# Substitutions in a minibinder against S-adenosylmethionine decarboxylase proenzyme

The target is S-adenosylmethionine decarboxylase proenzyme from Nitrososphaerota.

Target sequence: MRGGSRAGHPVSNSKGLGRHLIVELFGCDPGILSDPNLLDEILTEAALYSGATIVGRYREKFGGGGGVSAIVVIKESHISIHTWPELGYAALDIYTCGESVDPWKAYEFIVGKLEPANVGAFEIIRGLNVERYMRMSLQAQEEKIRGG

Starting binder sequence: DLYVYSPAFAMNLGAIVKEVVAKIKANPGKDIYVDDAQIDNYSIDIDVDVDGDDYDFKMIIKDDDGEIVAYADAYYNDKVNIIKIGPPDPDDQ

Predicted structure:
């Protein structure tokens, strides 16, 4: 079973506004997942590695389970993680706008630091068909003005 | 169609990827053809490139009328299952 190699990925030539990675990290070290300062540093370094410019950072550790939420706000984007140390699980999302920032580089850095046993990930395009919906809205506003 | 770009659709593609890999592993040395894959009313054309323990999928998502509504790539091995879904490339008509 051999198919031909596919050049590029299915989003080439697409006119979306951003790329959004939804990442499932399984079997991570609970010590790393319970450390809000370490996770903030990991996300910060991942953002820089991806070519992003950081504009804000926040982290918070929650009660009994010791789960952490961390977010790094980058220019027009973000990287966020939510952890369940008792389960060794982290939910990561990486949203980047424009072509100068590569979300898969941030993914590589974070996975390298958290060393999950298994990873599931998918990339979706955000802002598809925006021009179509903008035209529909302008058309509806013109009809109100003419009718009114 | 926004549904084919949803996380739910991507998870269903991930399940198909796992099933195809399992079928390939169960039939060593045989050509495996997948021509009946579907999610709801969408048919999925699948082409798999196998390199050792790594599996690279190219998938074409078609609606009830046979129109291509999305492309997807997947990468699978013992540790990783990655799904990328994107719109049809205008130049791939």
């Amino acid at each position: 079973m051999r198919g031909g190699s596919r050049a590029g990925h299915p989003v080439s030539n697409s006119k979306g506004l951003g790329r959004h990675l939804i990442v499932e990290l399984f079997g991570c070290d609970p010590g790393i997942l319970s450390d809000p300062n370490l996770l903030d540093e990991i996300l910060t370094e991942a953002a820089l590695y991806s070519g992003a410019t950081i504009v804000g950072r926040y982290r918070e550790k929650f009660g009994g389970g010791g789960g952490v939420s961390a977010i790094v706000v980058i220019k027009e984007s973000h990287i966020s993680i939510h952890t369940w140390p008792e389960l060794g699980y982290a939910a990561l999302d990486i949203y980047t706008c424009g072509e100068s920032v590569d979300p898969w580089k941030a993914y590589e850095f974070i996975v390298g630091k958290l060393e999950p046993a298994n990873v599931g990930a998918f990339e979706i395009i955000r802002g598809l068909n925006v021009e179509r919906y903008m035209r529909m809205s302008l058309q509806a506003q013109e009809e109100k003005i003419r009718g009114g | 169609d926004l549904y084919v770009y949803s996380p739910a659709f991507a998870m269903n593609l991930g399940a198909i990827v796992k099933e195809v890999v399992a079928k390939i592993k169960a039939n060593p040395g045989k050509d495996i053809y997948v021509d009946d894959a579907q999610i709801d009313n969408y048919s999925i054309d699948i082409d798999v490139d196998v390199d050792g323990d790594d599996y690279d999928f190219k998938m074409i998502i078609k609606d009830d009328d046979g129109e291509i509504v999305a492309y997807a790539d997947a990468y699978y091995n013992d540790k990783v299952n990655i799904i990328k879904i994107g719109p049809p490339d205008p130049d791939d008509q």

All structures here are predicted, and effects on binding are inferred from computed scores of those models rather than measured.

## The fourth strand and its neighbours

The first variant is N81L, in the binder's fourth strand, where Asn81 pairs backbone to backbone with target Val119 and Ala121. It is superior by the score and becomes the parent sequence. Leucine keeps those hydrogen bonds, the pose shifts, and binder Tyr71 comes to rest against target His9. Since the pairing uses only the main chain, the side chain is free to change, and a nonpolar one probably suits this largely hydrophobic stretch of the target.

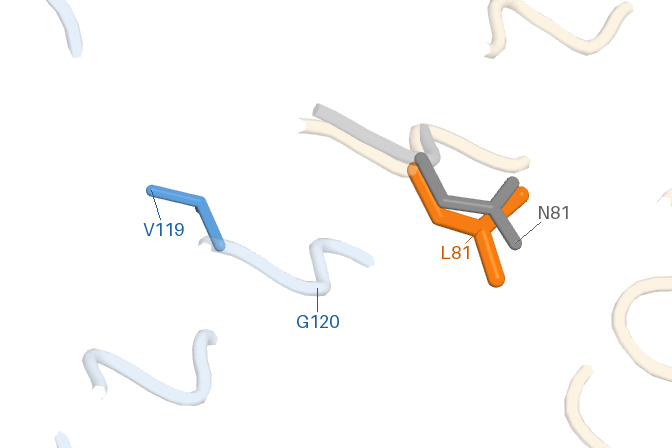
N81L beside target Val119 and Gly120, with the old side chain in gray, the new one in orange and target residues in blue. Each close-up shows one of several predicted models, with close polar atoms joined by dashes; the text follows the consensus of the predictions, so the two can differ.

In D56G/K58Q/I82M, two substitutions fall in the second strand, where Asp56 has no steady partner and Lys58 grazes target Ala7 and Gly8. The third replaces Ile82, which lies against target Trp104. The result is far inferior, and no binding mode is predicted with confidence. Glycine may loosen the sheet, or flexible methionine may fit the tryptophan less well, but the effects cannot be separated.

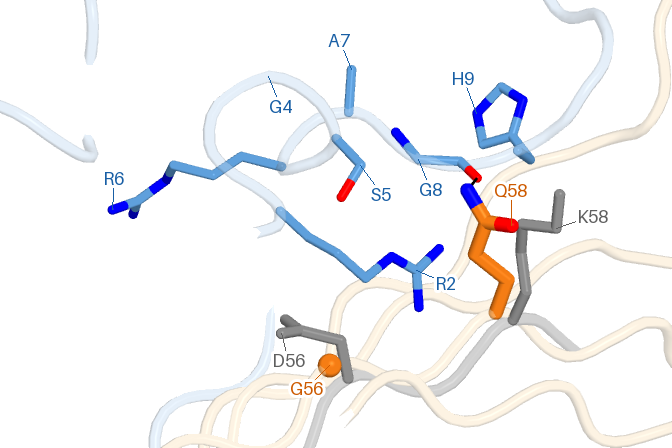
K58Q and D56G, with target Arg2 and Gly4 through His9.

I83V/I85V trims two side chains in the fourth strand. Ile83 pairs with target Ala121 and Glu123 and leans on Phe122, while Ile85 only brushes target Val11, Glu123 and Ile125. By the score this variant is far superior, and both valines are carried forward. They retain the isoleucines' contacts, but the pose adjusts and binder Leu81 now reaches target Phe122. Valine keeps the β-branching that favors a strand, and the reduced bulk at one or both sites may let the chains settle together.

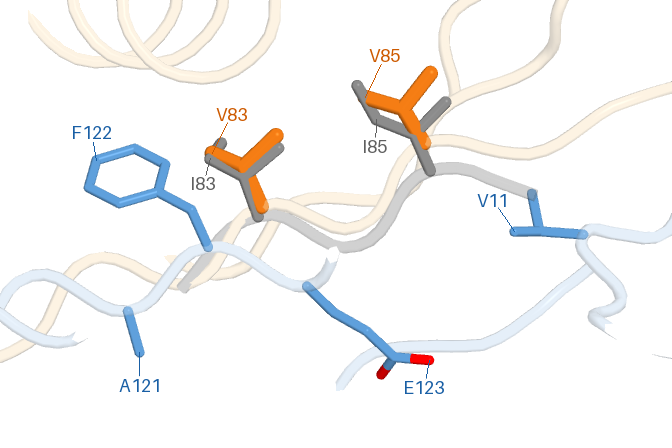
I83V and I85V, with target Val11, Ala121, Phe122 and Glu123.

## Acidic residues and the paired strands

D47N/D49P/D54N removes three negative charges. Asp47 and Asp49, in the first strand, make no lasting contact with the target, and Asp54, in the second, sits against target Arg2. The variant is inferior to the parent sequence. None of the new residues holds onto the target, so the Arg2 contact disappears. That could matter, as could placing proline, which lacks a backbone NH, within a strand.

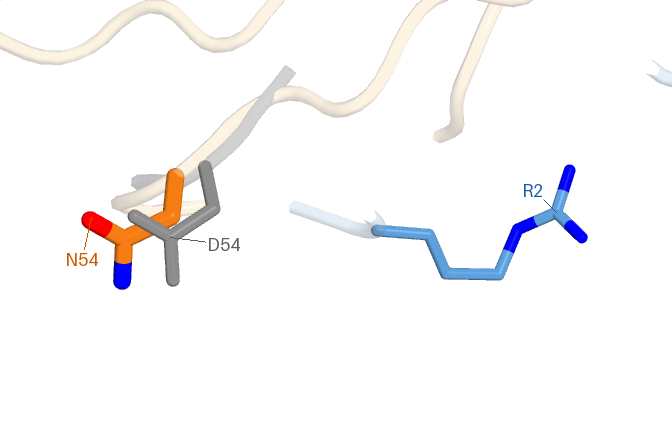
D54N and target Arg2.

Next is D56Q/V83F. In the current parent sequence, Asp56 hydrogen-bonds to the backbone of target Gly3, and Val83 lies in the paired strand against target Phe122. The score marks this variant as far inferior, and the prediction yields no reliable complex. An aromatic ring at 83 plausibly crowds Phe122, which would fit the earlier gain with smaller side chains, though losing Asp56 may contribute.

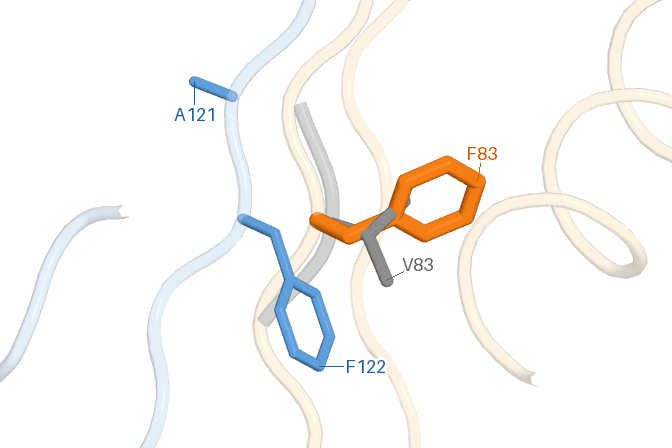
V83F, with target Ala121 and Phe122.

D54E/D78F/D92S alters Asp54, next to target Arg2, and two loop residues: Asp78, whose backbone bonds to target Asn118, and Asp92, which has no regular partner. This combination proves far inferior. Glu54 and Ser92 make no steady contacts, and Phe78 only skims Asn118. The binder shifts, so that its Lys79 bonds to Asn118 and its Val80 meets target Val119, while its Met11 and Leu81 both leave Phe122. That lost hydrophobic packing is a likely cost.

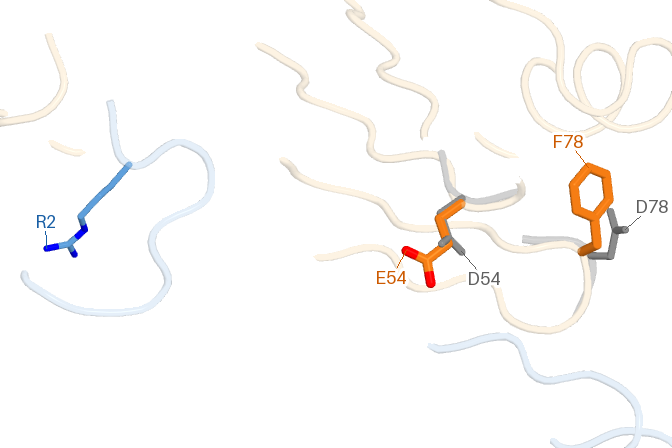
D54E and D78F, with target Arg2.

D54E is then tried alone, lengthening the acid that lies against target Arg2. It is about level with the parent sequence, which stays in place. Glu54 gives up the arginine contact, so that contact appears dispensable. The preceding loss therefore points toward D78F or D92S, with D78F the likelier because it sits at the interface.

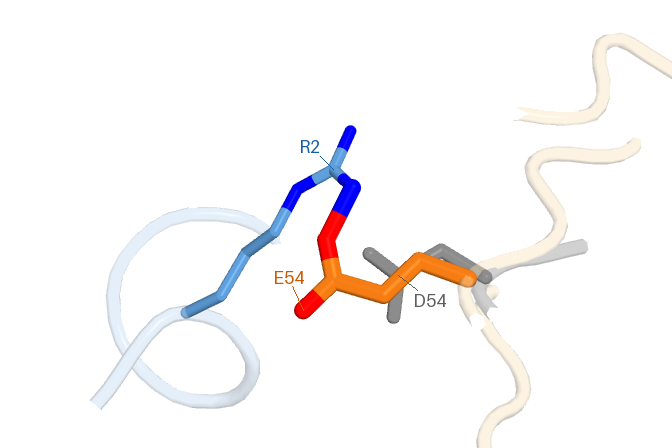
D54E on its own, with target Arg2.

## Around target Phe122 and the adjoining sheet

D73R/L81F reverses the charge of Asp73, a third-strand residue touching target Val11, and enlarges Leu81, which contacts target Phe122. The pair is far inferior by the score. In the altered pose, Arg73 finds no steady partner, and Phe81 keeps the backbone pairing but loses Phe122. Position 81 may need an aliphatic shape as well as hydrophobicity, although an arginine near the target's basic N-terminal segment could also be unfavorable.

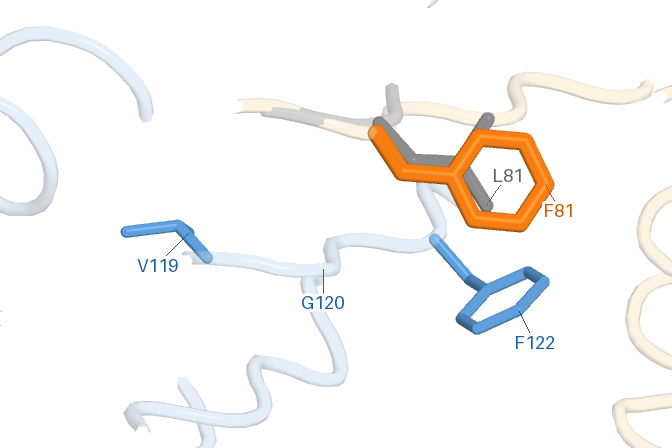
L81F, with target Val119, Gly120 and Phe122.

L81N/K84T returns the leucine beside target Phe122 to asparagine and shortens Lys84, which lies along target Trp104 and Glu123. This variant comes out far inferior. Asn81 still pairs with the target strand but no longer touches Phe122. Thr84 leaves Trp104, stays against Glu123, meets target Pro10 and Val11, and bonds to the backbone of target Gly8. These new contacts apparently do not compensate for the lost packing on the aromatic rings.

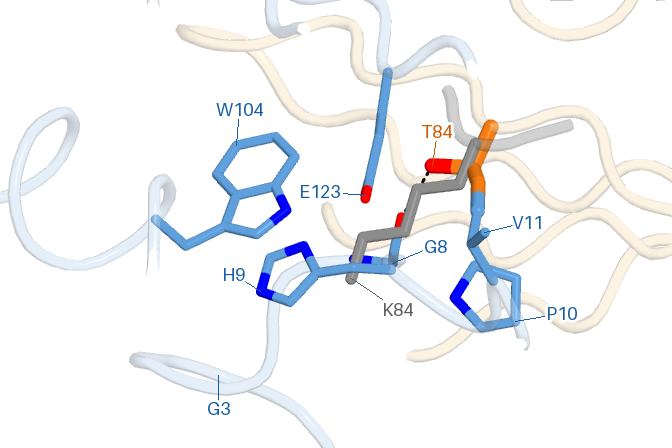
K84T, with target Gly3, Gly8, His9, Pro10, Val11, Trp104 and Glu123.

M11W/D56E changes Met11, which reaches target Phe122 from the binder's first helix, and Asp56, the partner of target Gly3. The score places it as inferior. Tryptophan still contacts Phe122, whereas the longer glutamate loses the hydrogen bond. Either the missing bond or an awkward fit of the larger side chain at 11 could be responsible.

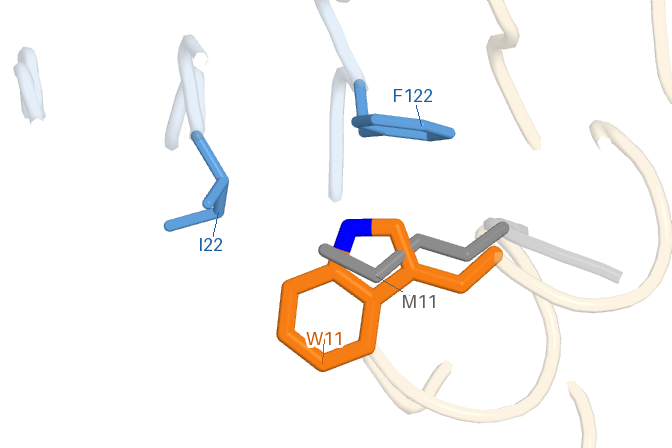
M11W, with target Ile22 and Phe122.

K79P/P88G modifies the loops at either end of the fourth strand. Lys79 pairs with the backbone of target Val119, and Pro88 makes no persistent contact. The outcome is far inferior, with no dependable placement of the binder. Proline cannot donate a backbone hydrogen bond and restricts the chain, so it may disrupt the start of the pairing. Glycine at 88 adds flexibility that could also be costly.

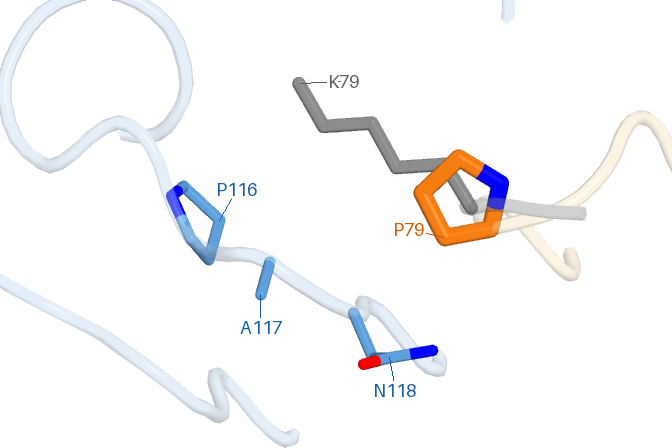
K79P, with target Pro116, Ala117 and Asn118.

D47Y/L81N/V83I replaces Asp47, which is out of steady contact, and restores the starting residues at 81 and 83, where leucine and valine both touch target Phe122. Against the parent sequence it is far inferior. Tyr47 gains no partner, the backbone pairing survives, and Ile83 still meets Phe122, but Asn81 does not. As in L81N/K84T, intact strand pairing seems insufficient without well-fitted side chains.

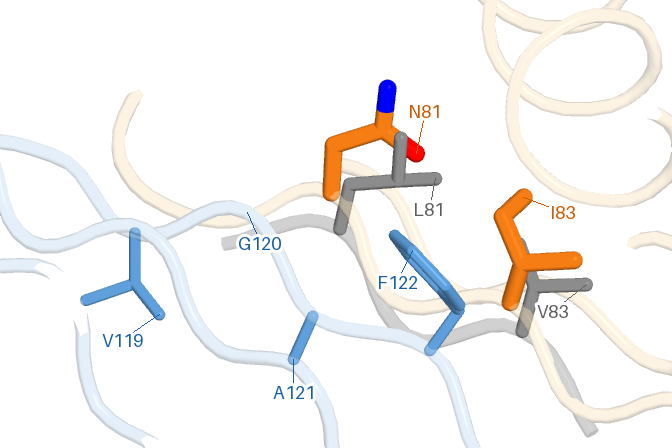
L81N and V83I, with target Val119 through Phe122.

## The helix and the margins of the interface

L2F/V80L enlarges two hydrophobic residues. Leu2, near the binder's N-terminus, rests on target Tyr133, and Val80, in the fourth strand, lightly touches target Tyr107 and Val119. The variant is inferior by the score. Phe2 keeps Tyr133 and Leu80 sits more fully against Val119, so the contacts do not explain the decline.

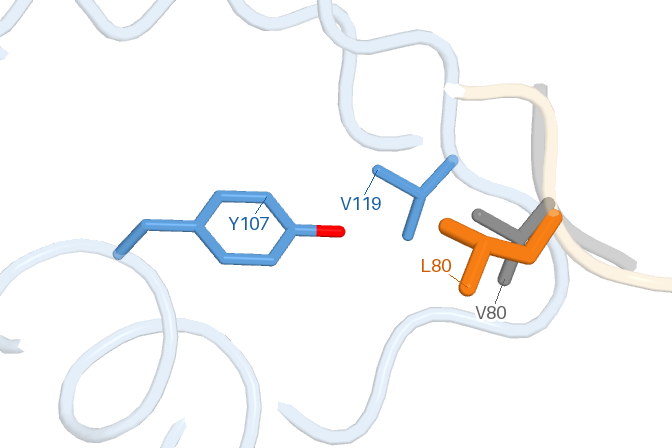
V80L, with target Tyr107 and Val119.

A10Q replaces the helix alanine that lies against target Phe122. This single substitution is far inferior. Gln10 hydrogen-bonds to the backbone of target Glu123, but its contact with Phe122 is gone, as is that of binder Leu81. The site probably needs a small nonpolar residue that lets the helix approach closely, and a new hydrogen bond seems a poor exchange for that fit.

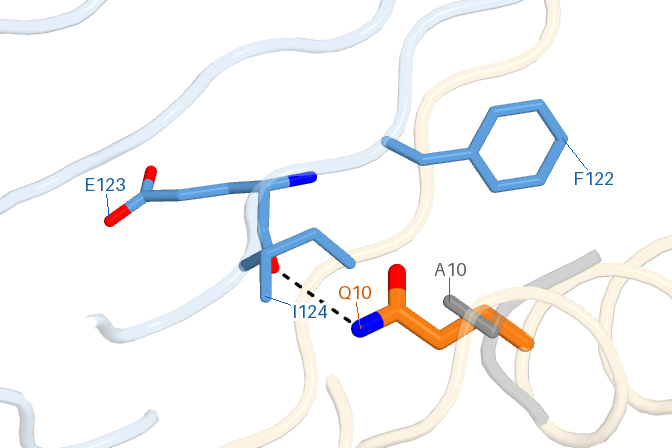
A10Q, with target Phe122, Glu123 and Ile124.

D54E/E67K/G86R combines changes at Asp54, beside target Arg2, at Glu67, a loop residue with no steady partner, and at Gly86, which just brushes target Val11 and Ile125 from the fourth strand. It is superior by the score, and all three substitutions are kept. None of the new residues holds a steady contact, but the pose moves and the backbone of binder Lys79 bonds to target Asn118. D54E alone made little difference, which suggests an indirect effect involving E67K, G86R or both. The Asn118 bond also appeared in D54E/D78F/D92S, so it is not a sufficient explanation.

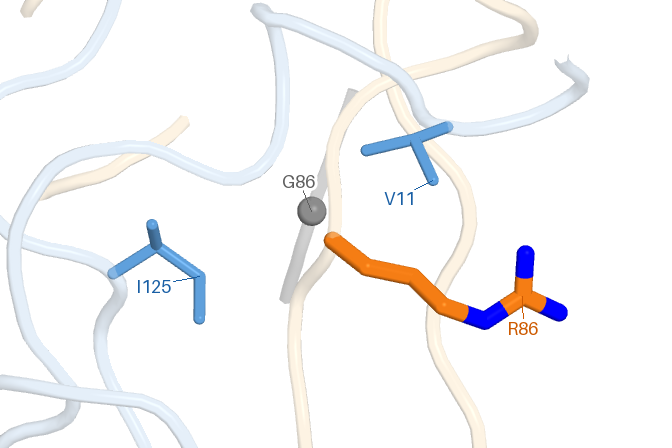
G86R, with target Val11 and Ile125.

## The whole complex

The best design carries D54E/E67K/N81L/I83V/I85V/G86R. It is far superior to the starting binder by the score, and its interface is predicted with confidence.

Final binder sequence: DLYVYSPAFAMNLGAIVKEVVAKIKANPGKDIYVDDAQIDNYSIDIDVDVDGDEYDFKMIIKDDDGKIVAYADAYYNDKVLIVKVRPPDPDDQ

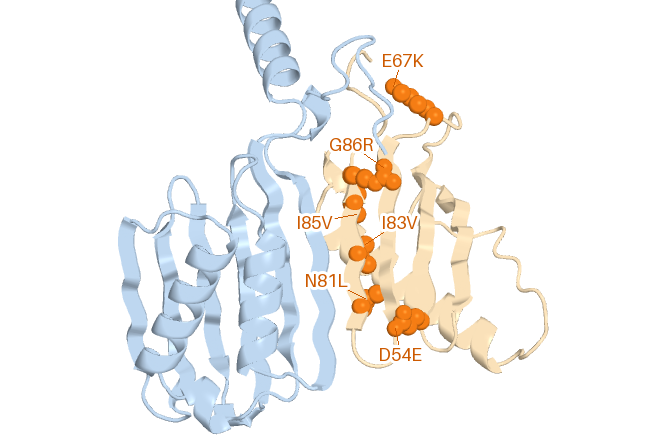
The final complex, with the target in pale blue, the binder in pale orange and side chains that differ from the start as orange spheres.

## What this target wants

The predictions favor a binder that extends the target's sheet, with binder positions 79, 81, 83 and 85 pairing along target Val119, Ala121 and Glu123. The backbone at binder Asp78 and Lys79 also holds target Asn118.

The hydrophobic centre is target Phe122, enclosed by binder Ala10, Met11, Leu81 and Val83. The models prefer a small nonpolar residue at 10 and leucine at 81, where substitutions were tested singly. Grouped substitutions support methionine at 11 and compact valines at 83 and 85. Binder Ile82 and the long side chain of Lys84 cover target Trp104. At the margins, binder Leu2 meets target Tyr133, and binder Tyr5 and Pro87 meet target Leu128.

The predictions argue against glutamine at 10 and asparagine at 81. Less directly, they discourage aromatic residues at 11, 78, 81 and 83, proline at 79 or within a strand, and replacing Asp56. Above all, they favor keeping the close fit around Phe122 over adding contacts elsewhere.